Q: One lysine in this site draws two acids and a tyrosine from the binder. The target is a MoaD/ThiS family protein from Ignisphaera aggregans, and the binder is a nanobody.
Target sequence: MNCIAKIKFLGRFKADVGFSSIDISIQGRTPIKSLLKELRQSYKTLSEVIDEDGTPRYDIMILINGVDINVVENLDELYIEDSDEILLVPITHGGSI
Starting nanobody: EVKLVESGGGLVQPGGSLRLSCAASGSIVRFIDMGWYRQTPGKQRDLVADILDDGDAYYGDSVKGRFTISRDNTKNTVYLQMNSLKPEDTAVYYCYGLDYGFEEYWGQGTQVTVSS

Folding the sequences together gives this model.
Amino acid sequence: MNCIAKIKFLGRFKADVGFSSIDISIQGRTPIKSLLKELRQSYKTLSEVIDEDGTPRYDIMILINGVDINVVENLDELYIEDSDEILLVPITHGGSI
Amino acid sequence: EVKLVESGGGLVQPGGSLRLSCAASGSIVRFIDMGWYRQTPGKQRDLVADILDDGDAYYGDSVKGRFTISRDNTKNTVYLQMNSLKPEDTAVYYCYGLDYGFEEYWGQGTQVTVSS
């Protein structure tokens, strides 16, 4: 059974990826840091804002279904599931939300 | 419900120019992000150009230096100026919008054909 999460991008992340969104296969409930580790390996602009262990740096905003992940106390306990939508926003350019 | 309608496509010779327009049925200030994508049969829609609500623009590698995106909030329209057109630019061009609620909007597409 294949579960799918949709990743949307703004600004320079979108320009690097070349699409408005991509679909990523996941195996059930998946830690957000595991997804971020995979994305950083695939895209140079993301490797600049996500650490090797999947921890986002200061200059990226990440929303899961519209909710900023920074409202969560422990990122290591944050998971994504089938049909979740994740938005990656560069904070330092365009600025707007 | 906002609708996006493209116009300005057509047949043009290599080296020629076209200007695409995307008219919105409502205010485009609701969009954090608007842009143009293109699609050839059997492929996904590729980014051509993207413009944020602050006016910053981003381009796909194959069109940098030849295409210019702009938006006119008073006319609720986004434009794509396409210069130095090549046969590889032949595609259906789609207008795109992402609102502040992160909902995606797509136009119906307009055909651009670059051929001798």
């Amino acid at each position: 059974m294949n579960c799918i999460a949709k990743i949307k991008f703004l600004g320079r992340f979108k320009a690097d990826v070349g699409f408005s969104s991509i679909d990523i296969s996941i195996q059930g409930r998946t830690p957000i840091k595991s997804l971020l580790k995979e994305l950083r390996q695939s895209y140079k602009t993301l490797s600049e804002v996500i650490d090797e262990d999947g921890t986002p740096r200061y200059d990226i905003m990440i929303l899961i279904n519209g909710v900023d992940i920074n409202v969560v106390e422990n990122l290591d306990e944050l998971y994504i599931e089938d049909s979740d939508e994740i938005l990656l926003v560069p904070i330092t350019h365009g600025g707007s939300i | 419900e906002v609708k996006l309608v493209e116009s300005g496509g057509g047949l043009v010779q290599p080296g020629g120019s076209l200007r695409l327009s995307c008219a919105a049925s409502g205010s485009i200030v609701r969009f954090i992000d608007m842009g143009w994508y293109r699609q050839t049969p059997g492929k996904q829609r590729d980014l051509v150009a993207d413009i944020l609500d602050d006016g910053d623009a981003y381009y796909g590698d194959s069109v940098k230096g030849r295409f210019t995106i702009s938006r006119d909030n008073t006319k609720n329209t986004v434009y794509l100026q396409m210069n130095s057109l090549k046969p590889e630019d032949t595609a259906v061009y789609y207008c795109y919008g992402l609102d502040y609620g992160f909902e995606e909007y797509w136009g119906q597409g307009t055909q651009v054909t670059v051929s001798s």
Which lysine is it, and what surrounds it?

A: It is the target's K14, on a helix. The binder's D33 (CDR1) and D50 (CDR2) form salt bridges with it, and Y37 (framework) hydrogen-bonds to it. Nearby, the binder's Y58 covers the target's G11, R12 and A15, while its F102 (CDR3) reaches the target's greasy L63 and L87. Numbering is sequential along each chain. Structures and rankings alike are computed from predicted interfaces; nothing here has been measured.

Q: The first candidate makes two replacements: Y to S at position 58 in CDR2, and F to Y at position 102 in CDR3. What happens?

A: Y58 lies over the target's G11, R12 and A15, and F102 sits against its L63 and L87. The candidate ranks far worse than the starting design, which remains the best design so far. The model finds no reliable placement, so there are no new contacts to read. Serine gives up a broad aromatic ring, and tyrosine brings a hydroxyl towards a greasy patch; either could hurt, and the pair cannot be separated.

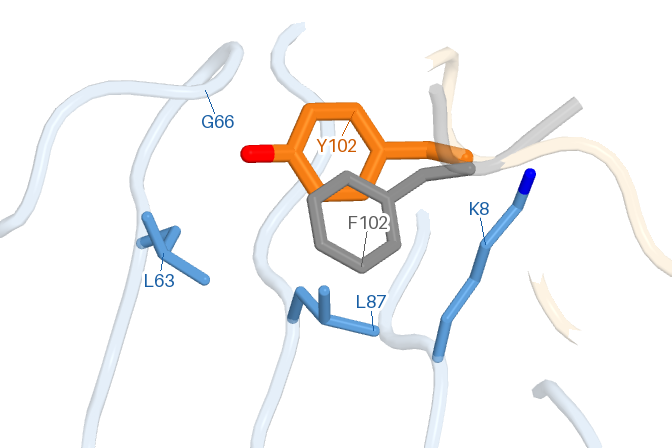
F to Y at position 102, with the old side chain gray, the new one orange and the target's K8, L63, G66 and L87 blue. Here and below, any dashes link polar atoms that lie close in one sampled model; some don't hold up in repeat predictions, and the text doesn't count them.

Q: Next, from the same starting design, L to S at position 52 in CDR2 and E to Q at position 104 in CDR3?

A: L52 touches the target's G11, and E104 lies against its K8. By the model, this candidate is much less likely to bind, and neither replacement is kept. Again the predicted complex is too uncertain to show what S52 or Q104 does. One loses greasy surface and the other loses a negative charge near a lysine, but which matters more is unknown.

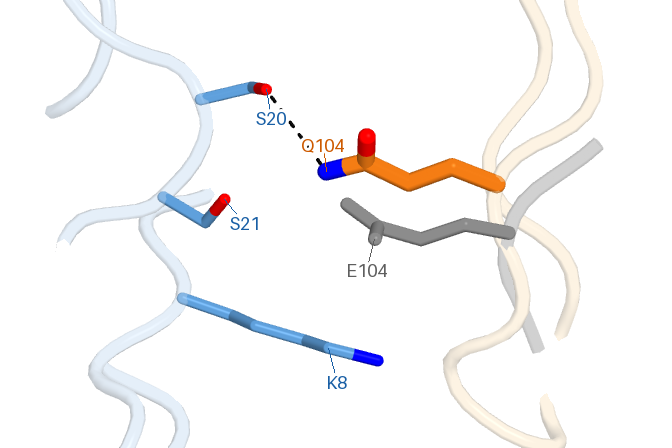
E to Q at position 104, with the target's K8, S20 and S21.

Q: What about I to L at position 32 in CDR1 together with Y to N at position 96 in CDR3?

A: I32 rests on the target's I97, and Y96 on its S20. Predicted affinity increases, and both replacements are carried forward in a new best design. L32 still meets I97, while N96 has no lasting contact with the target. Elsewhere, the binder's F102 now also reaches the target's G66, and its E104 hydrogen-bonds to S20. Those gains may help, but the credit cannot be divided between the two replacements.

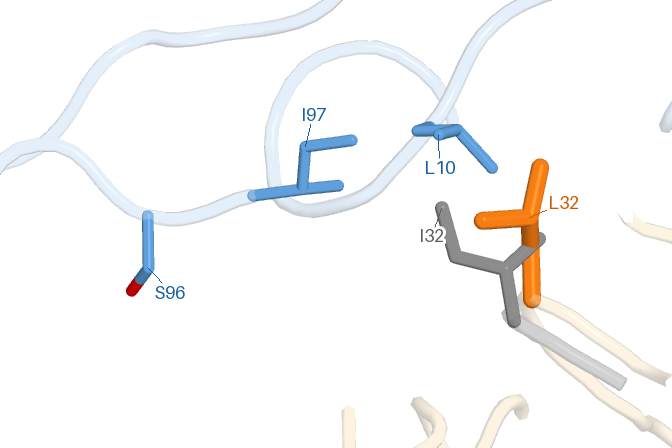
I to L at position 32, with the target's L10, S96 and I97.

Q: Now two replacements aimed at the lysine's surroundings: D to P at position 33 in CDR1 and D to K at position 50 in CDR2.

A: Both aspartates pair with the target's K14, and D33 also touches its L10. The candidate ranks far worse than the best design so far, so both aspartates stay. No trustworthy arrangement of the new side chains emerges. Two negative charges facing a lysine are gone and a positive one is added, so repulsion is a likely contributor, though the proline may do harm of its own.

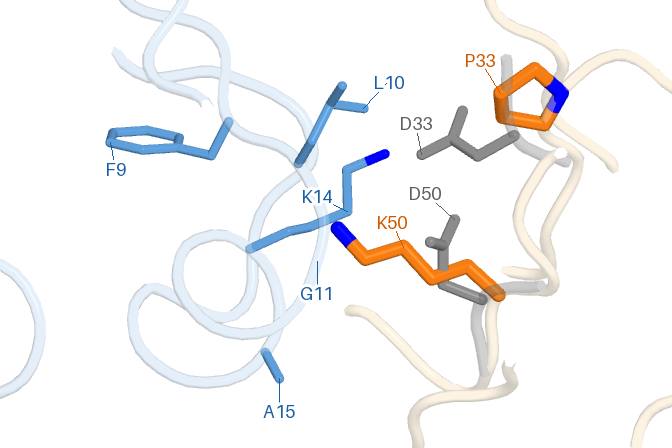
D to P at position 33 and D to K at position 50, laid onto the earlier design's pose, with the target's F9, L10, G11, K14 and A15.

Q: Take Y to R at position 58 in CDR2, alone this time.

A: The tyrosine lies across the target's G11, R12 and A15. With arginine there, predicted affinity decreases sharply, and Y58 is retained. The model gives no dependable position for R58. The likely loss is the aromatic ring's broad contact, and a second positive charge near the target's R12 would not help.

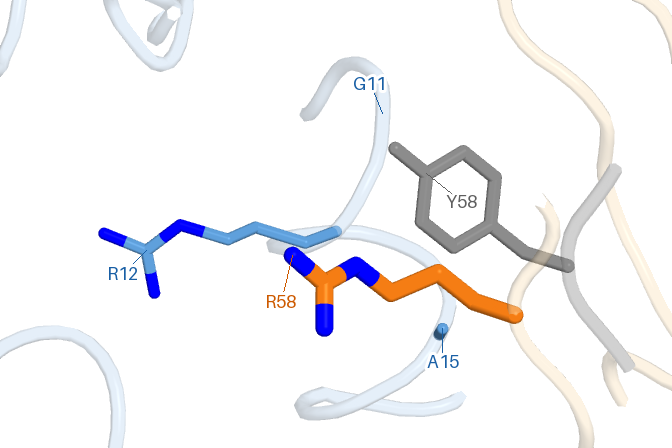
Y to R at position 58, with the target's G11, R12 and A15.

Q: And Y to D at that same position 58, which swaps the ring for a negative charge?

A: The contacts at stake are the same three: the target's G11, R12 and A15. This one, too, is far less likely to bind, by the model, and is not adopted. D58 has no reliably predicted contacts. An acid could in principle attract R12, so charge alone does not explain the result; losing the ring's surface is the simpler inference.

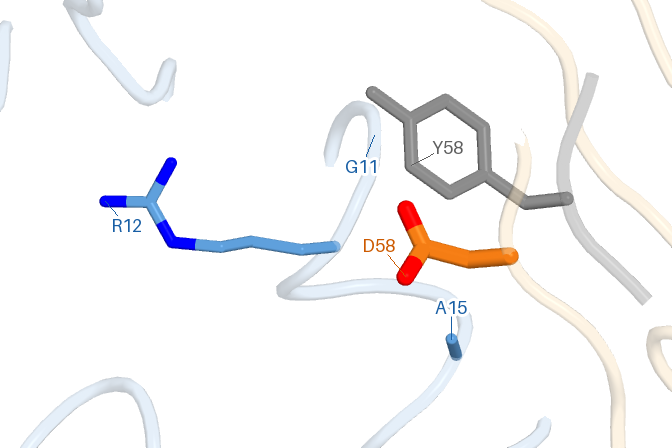
Y to D at position 58, with the target's G11, R12 and A15.

Q: Back in CDR3, how does E to W at position 104 fare?

A: In the best design so far, E104 hydrogen-bonds to the target's S20. The tryptophan candidate ranks much worse, and the glutamate stays. Where W104 would sit is unclear from the prediction. A large neutral ring replaces a compact acid in a spot near the target's K8, so lost charge and added bulk are both plausible causes.

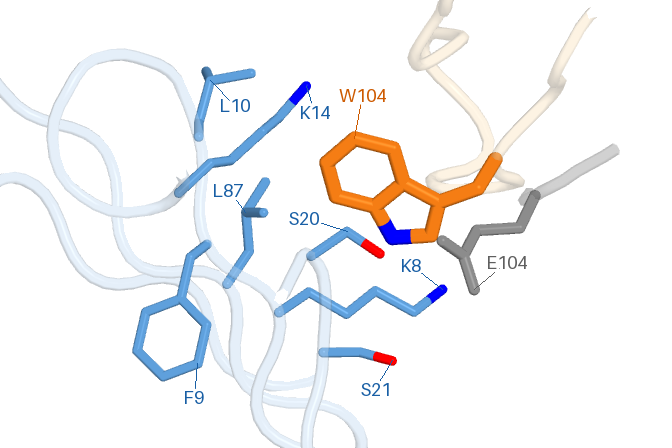
E to W at position 104, with the target's K8, F9, L10, K14, S20, S21 and L87.

Q: Then E to D at position 104, which keeps the charge but shortens the side chain?

A: The starting point is the same hydrogen bond to the target's S20. Here the model ranks the candidate better, and D104 joins the best design so far. It forms a salt bridge with the target's K8 in place of the bond to S20. The binder's L98 also touches the target's L10, while Y37 loses F19. The direct pairing of opposite charges is the likely benefit.

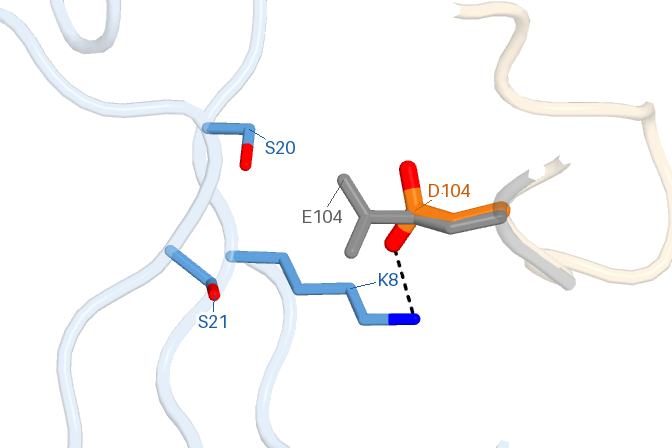
E to D at position 104, with the target's K8, S20 and S21.

Q: L98, also in CDR3, comes next: L to M at position 98.

A: L98 touches the target's L10. Compared with the best design so far, the methionine version ranks worse, and leucine is kept. M98 still meets L10 and adds K8, but the binder's F102 loses the target's G66 and its W106 loses S20. The residue's own contacts do not explain the drop; a small disturbance around F102 is possible.

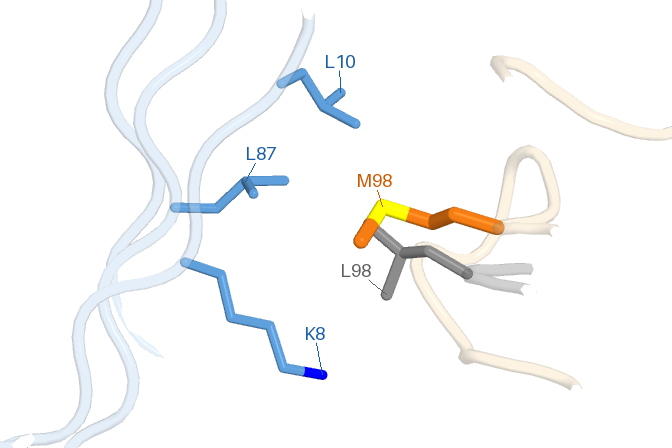
L to M at position 98, with the target's K8, L10 and L87.

Q: Further out in CDR2, what does D to L at position 54 do?

A: D54 only grazes the target's S96. The model sees essentially no change in predicted affinity, so the replacement is not carried forward. L54 brushes G95 and S96 on the target. Elsewhere, the binder's L32 gains the target's L10 while L98 loses it. A side chain with so little contact probably has little influence.

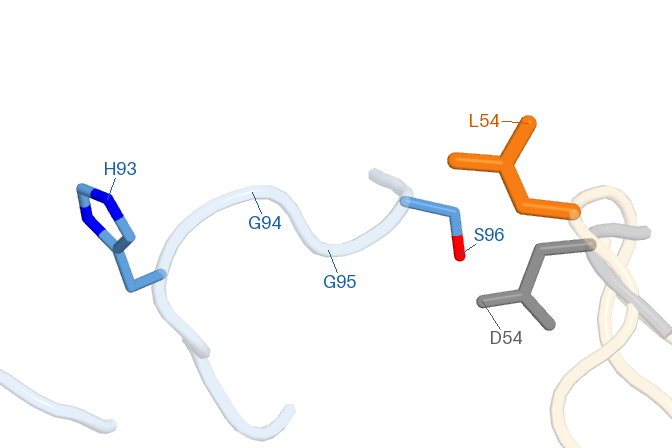
D to L at position 54, with the target's H93, G94, G95 and S96.

Q: Position 98 again, now L to Q?

A: The leucine's partner is still the target's L10. The glutamine candidate falls far behind the best design so far and is dropped. Q98 keeps L10 and hydrogen-bonds to the target's K14, and the binder's D33 bonds to the backbone of G11. But F102 leaves the target's L63, G66 and L87 for K6 and K8. Losing that greasy setting probably costs more than the new polar contacts return.

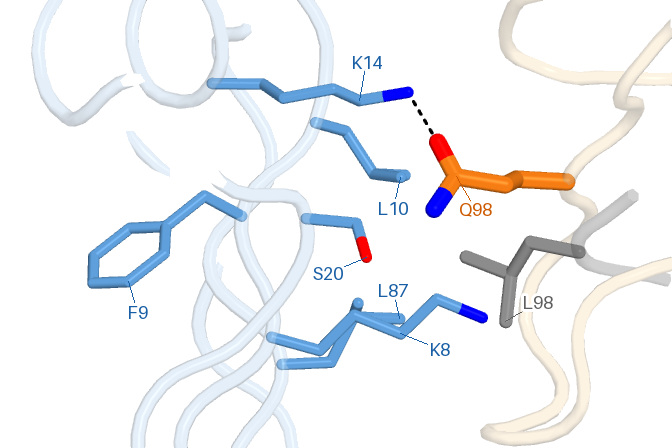
L to Q at position 98, with the target's K8, F9, L10, K14, S20 and L87.

Q: What if one of the acids beside K14 goes: D to S at position 33 in CDR1?

A: D33 holds a salt bridge with the target's K14. Even so, the candidate ranks about level with the best design so far, and D33 stays. S33 makes only slight contact with the target's L10 and K14, while the binder's L32 gains L10. D50 still offers K14 a negative charge, which may be why the loss is tolerated.

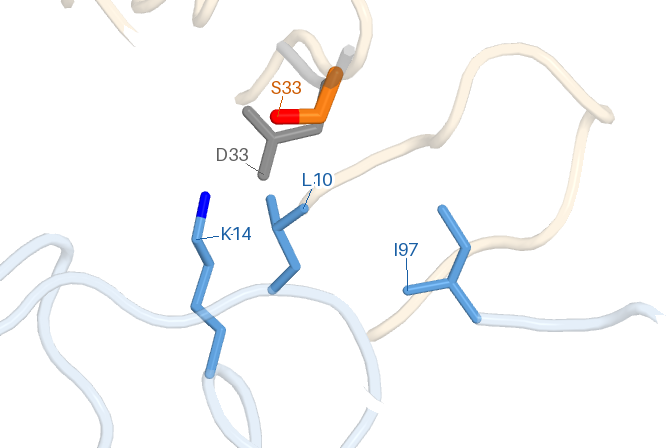
D to S at position 33, with the target's L10, K14 and I97.

Q: Another try at position 58: Y to P.

A: The tyrosine still covers the target's G11, R12 and A15. With proline, binding is predicted to be far less likely, and the replacement is rejected. P58 keeps G11 and A15 but loses R12, and the binder's W106 loses the target's S20. Proline's small, ring-shaped but non-aromatic side chain probably cannot replace tyrosine's wider surface.

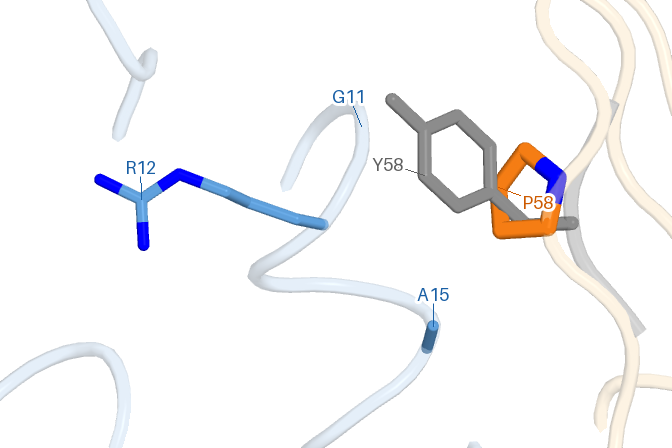
Y to P at position 58, with the target's G11, R12 and A15.

Q: And D to E at position 54, which lengthens the acid?

A: As before, D54 just skims the target's S96. Predicted affinity is practically unchanged, and the aspartate remains. E54 makes no lasting contact with the target. Together with the leucine result, this suggests an edge position that tolerates different chemistry.

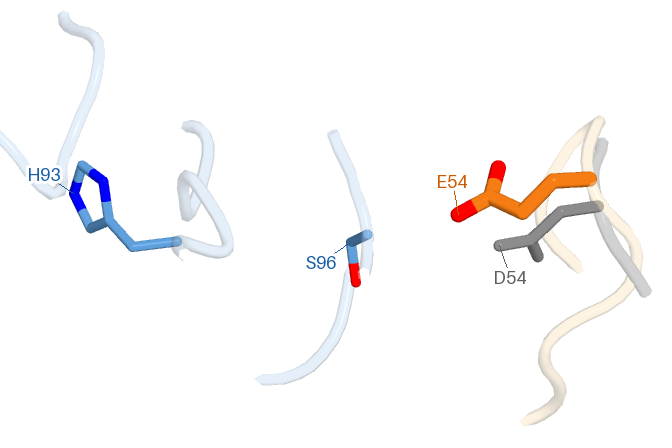
D to E at position 54, with the target's H93 and S96.

Q: The next candidate pairs Y to F at position 58 with L to W at position 98.

A: Y58 touches the target's G11, R12 and A15; L98 touches its L10. Together, the replacements rank far worse and are set aside. The model cannot place the new side chains with confidence. F58 keeps an aromatic ring but loses the hydroxyl, while W98 adds bulk, so the blame cannot be assigned.

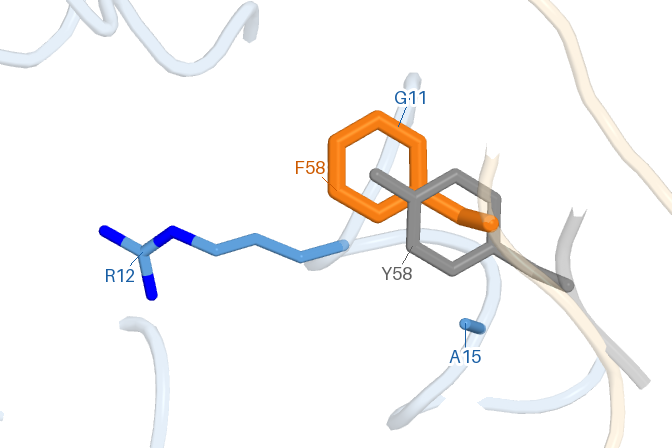
Y to F at position 58, with the target's G11, R12 and A15.

Q: Consider the other acid beside the lysine: D to S at position 50 in CDR2.

A: D50 forms a salt bridge with the target's K14. The serine candidate is more likely to bind, by the model, and S50 enters the best design so far. It has only marginal contact with K14. The binder's L32 gains the target's L10, but Y58 loses A15 and W106 loses S20. With D33 still facing K14, the second acid may be dispensable; the contacts do not show why removing it helps.

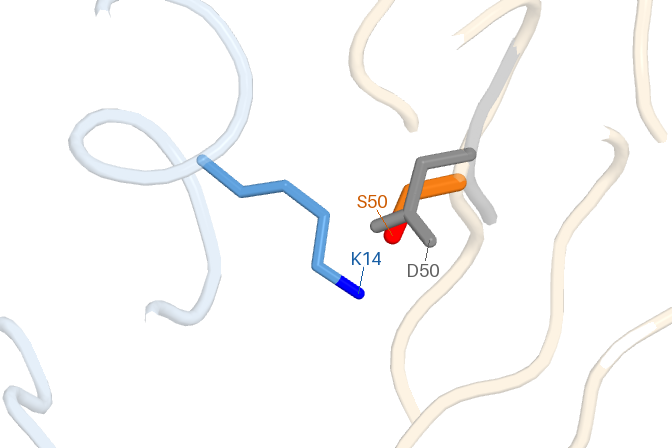
D to S at position 50, with the target's K14.

Q: Finally, D to R at position 104 in CDR3?

A: D104 pairs with the target's K8. Reversing its charge makes the candidate rank far worse, and D104 is kept. No believable pose shows where R104 goes, but placing a positive charge near a lysine probably causes repulsion.

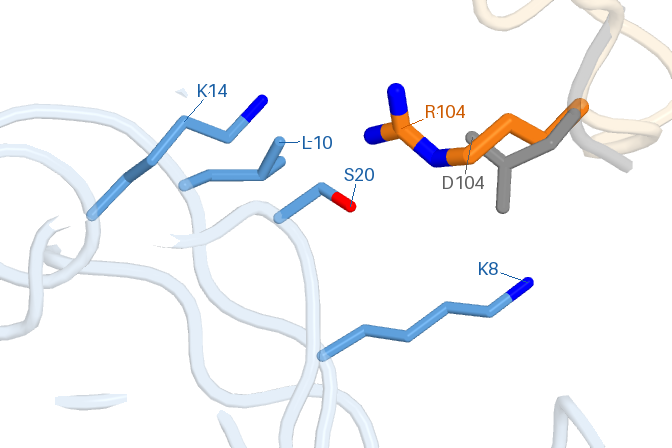
D to R at position 104, laid onto the earlier design's pose, with the target's K8, L10, K14 and S20.

Q: Which design is the overall best, then?

A: It is the one carrying L32, S50, N96 and D104, which ranks far better than the starting nanobody. The model is moderately confident of its interface.
Final nanobody: EVKLVESGGGLVQPGGSLRLSCAASGSIVRFLDMGWYRQTPGKQRDLVASILDDGDAYYGDSVKGRFTISRDNTKNTVYLQMNSLKPEDTAVYYCNGLDYGFEDYWGQGTQVTVSS

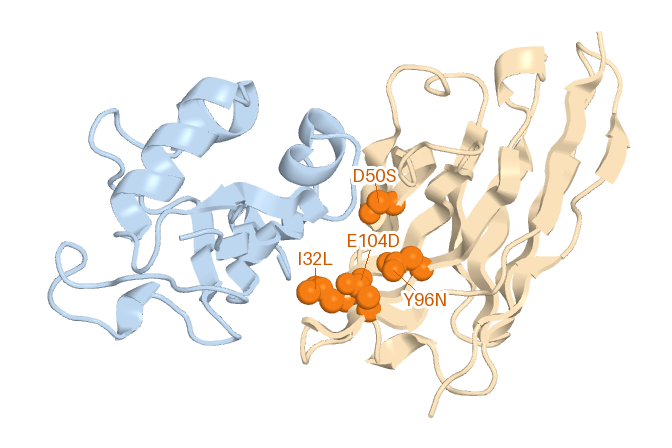
The whole final complex, with the target pale blue, the binder pale orange and the side chains that differ from the start as orange spheres.

Q: So what does this target want from a binder?

A: The predictions favor a tyrosine at position 58, against the target's G11 and R12. Arginine, aspartate and proline each fail there alone; serine and phenylalanine fail only in company, so their own effects are unsettled. At position 104 they favor a short acid facing the target's K8, and disfavor tryptophan or a positive charge.

F102 belongs in the greasy area formed by the target's L63, G66 and L87, though its one replacement was never tested alone. Leucine is the best choice tried at position 98, even though its contact with L10 comes and goes; methionine and especially glutamine are poorer. L32 meets the target's L10 and I97, but its benefit is not separated from that of N96.

Around the target's K14, one acid seems to be enough: serine is tolerated at position 33 while D50 is present, and favored at position 50 while D33 is present. Losing both acids at once was seen only with proline and lysine in their places, and that went badly. Position 54 matters little. Above all, avoid giving up the ring at 58 or putting positive charge beside the target's lysines.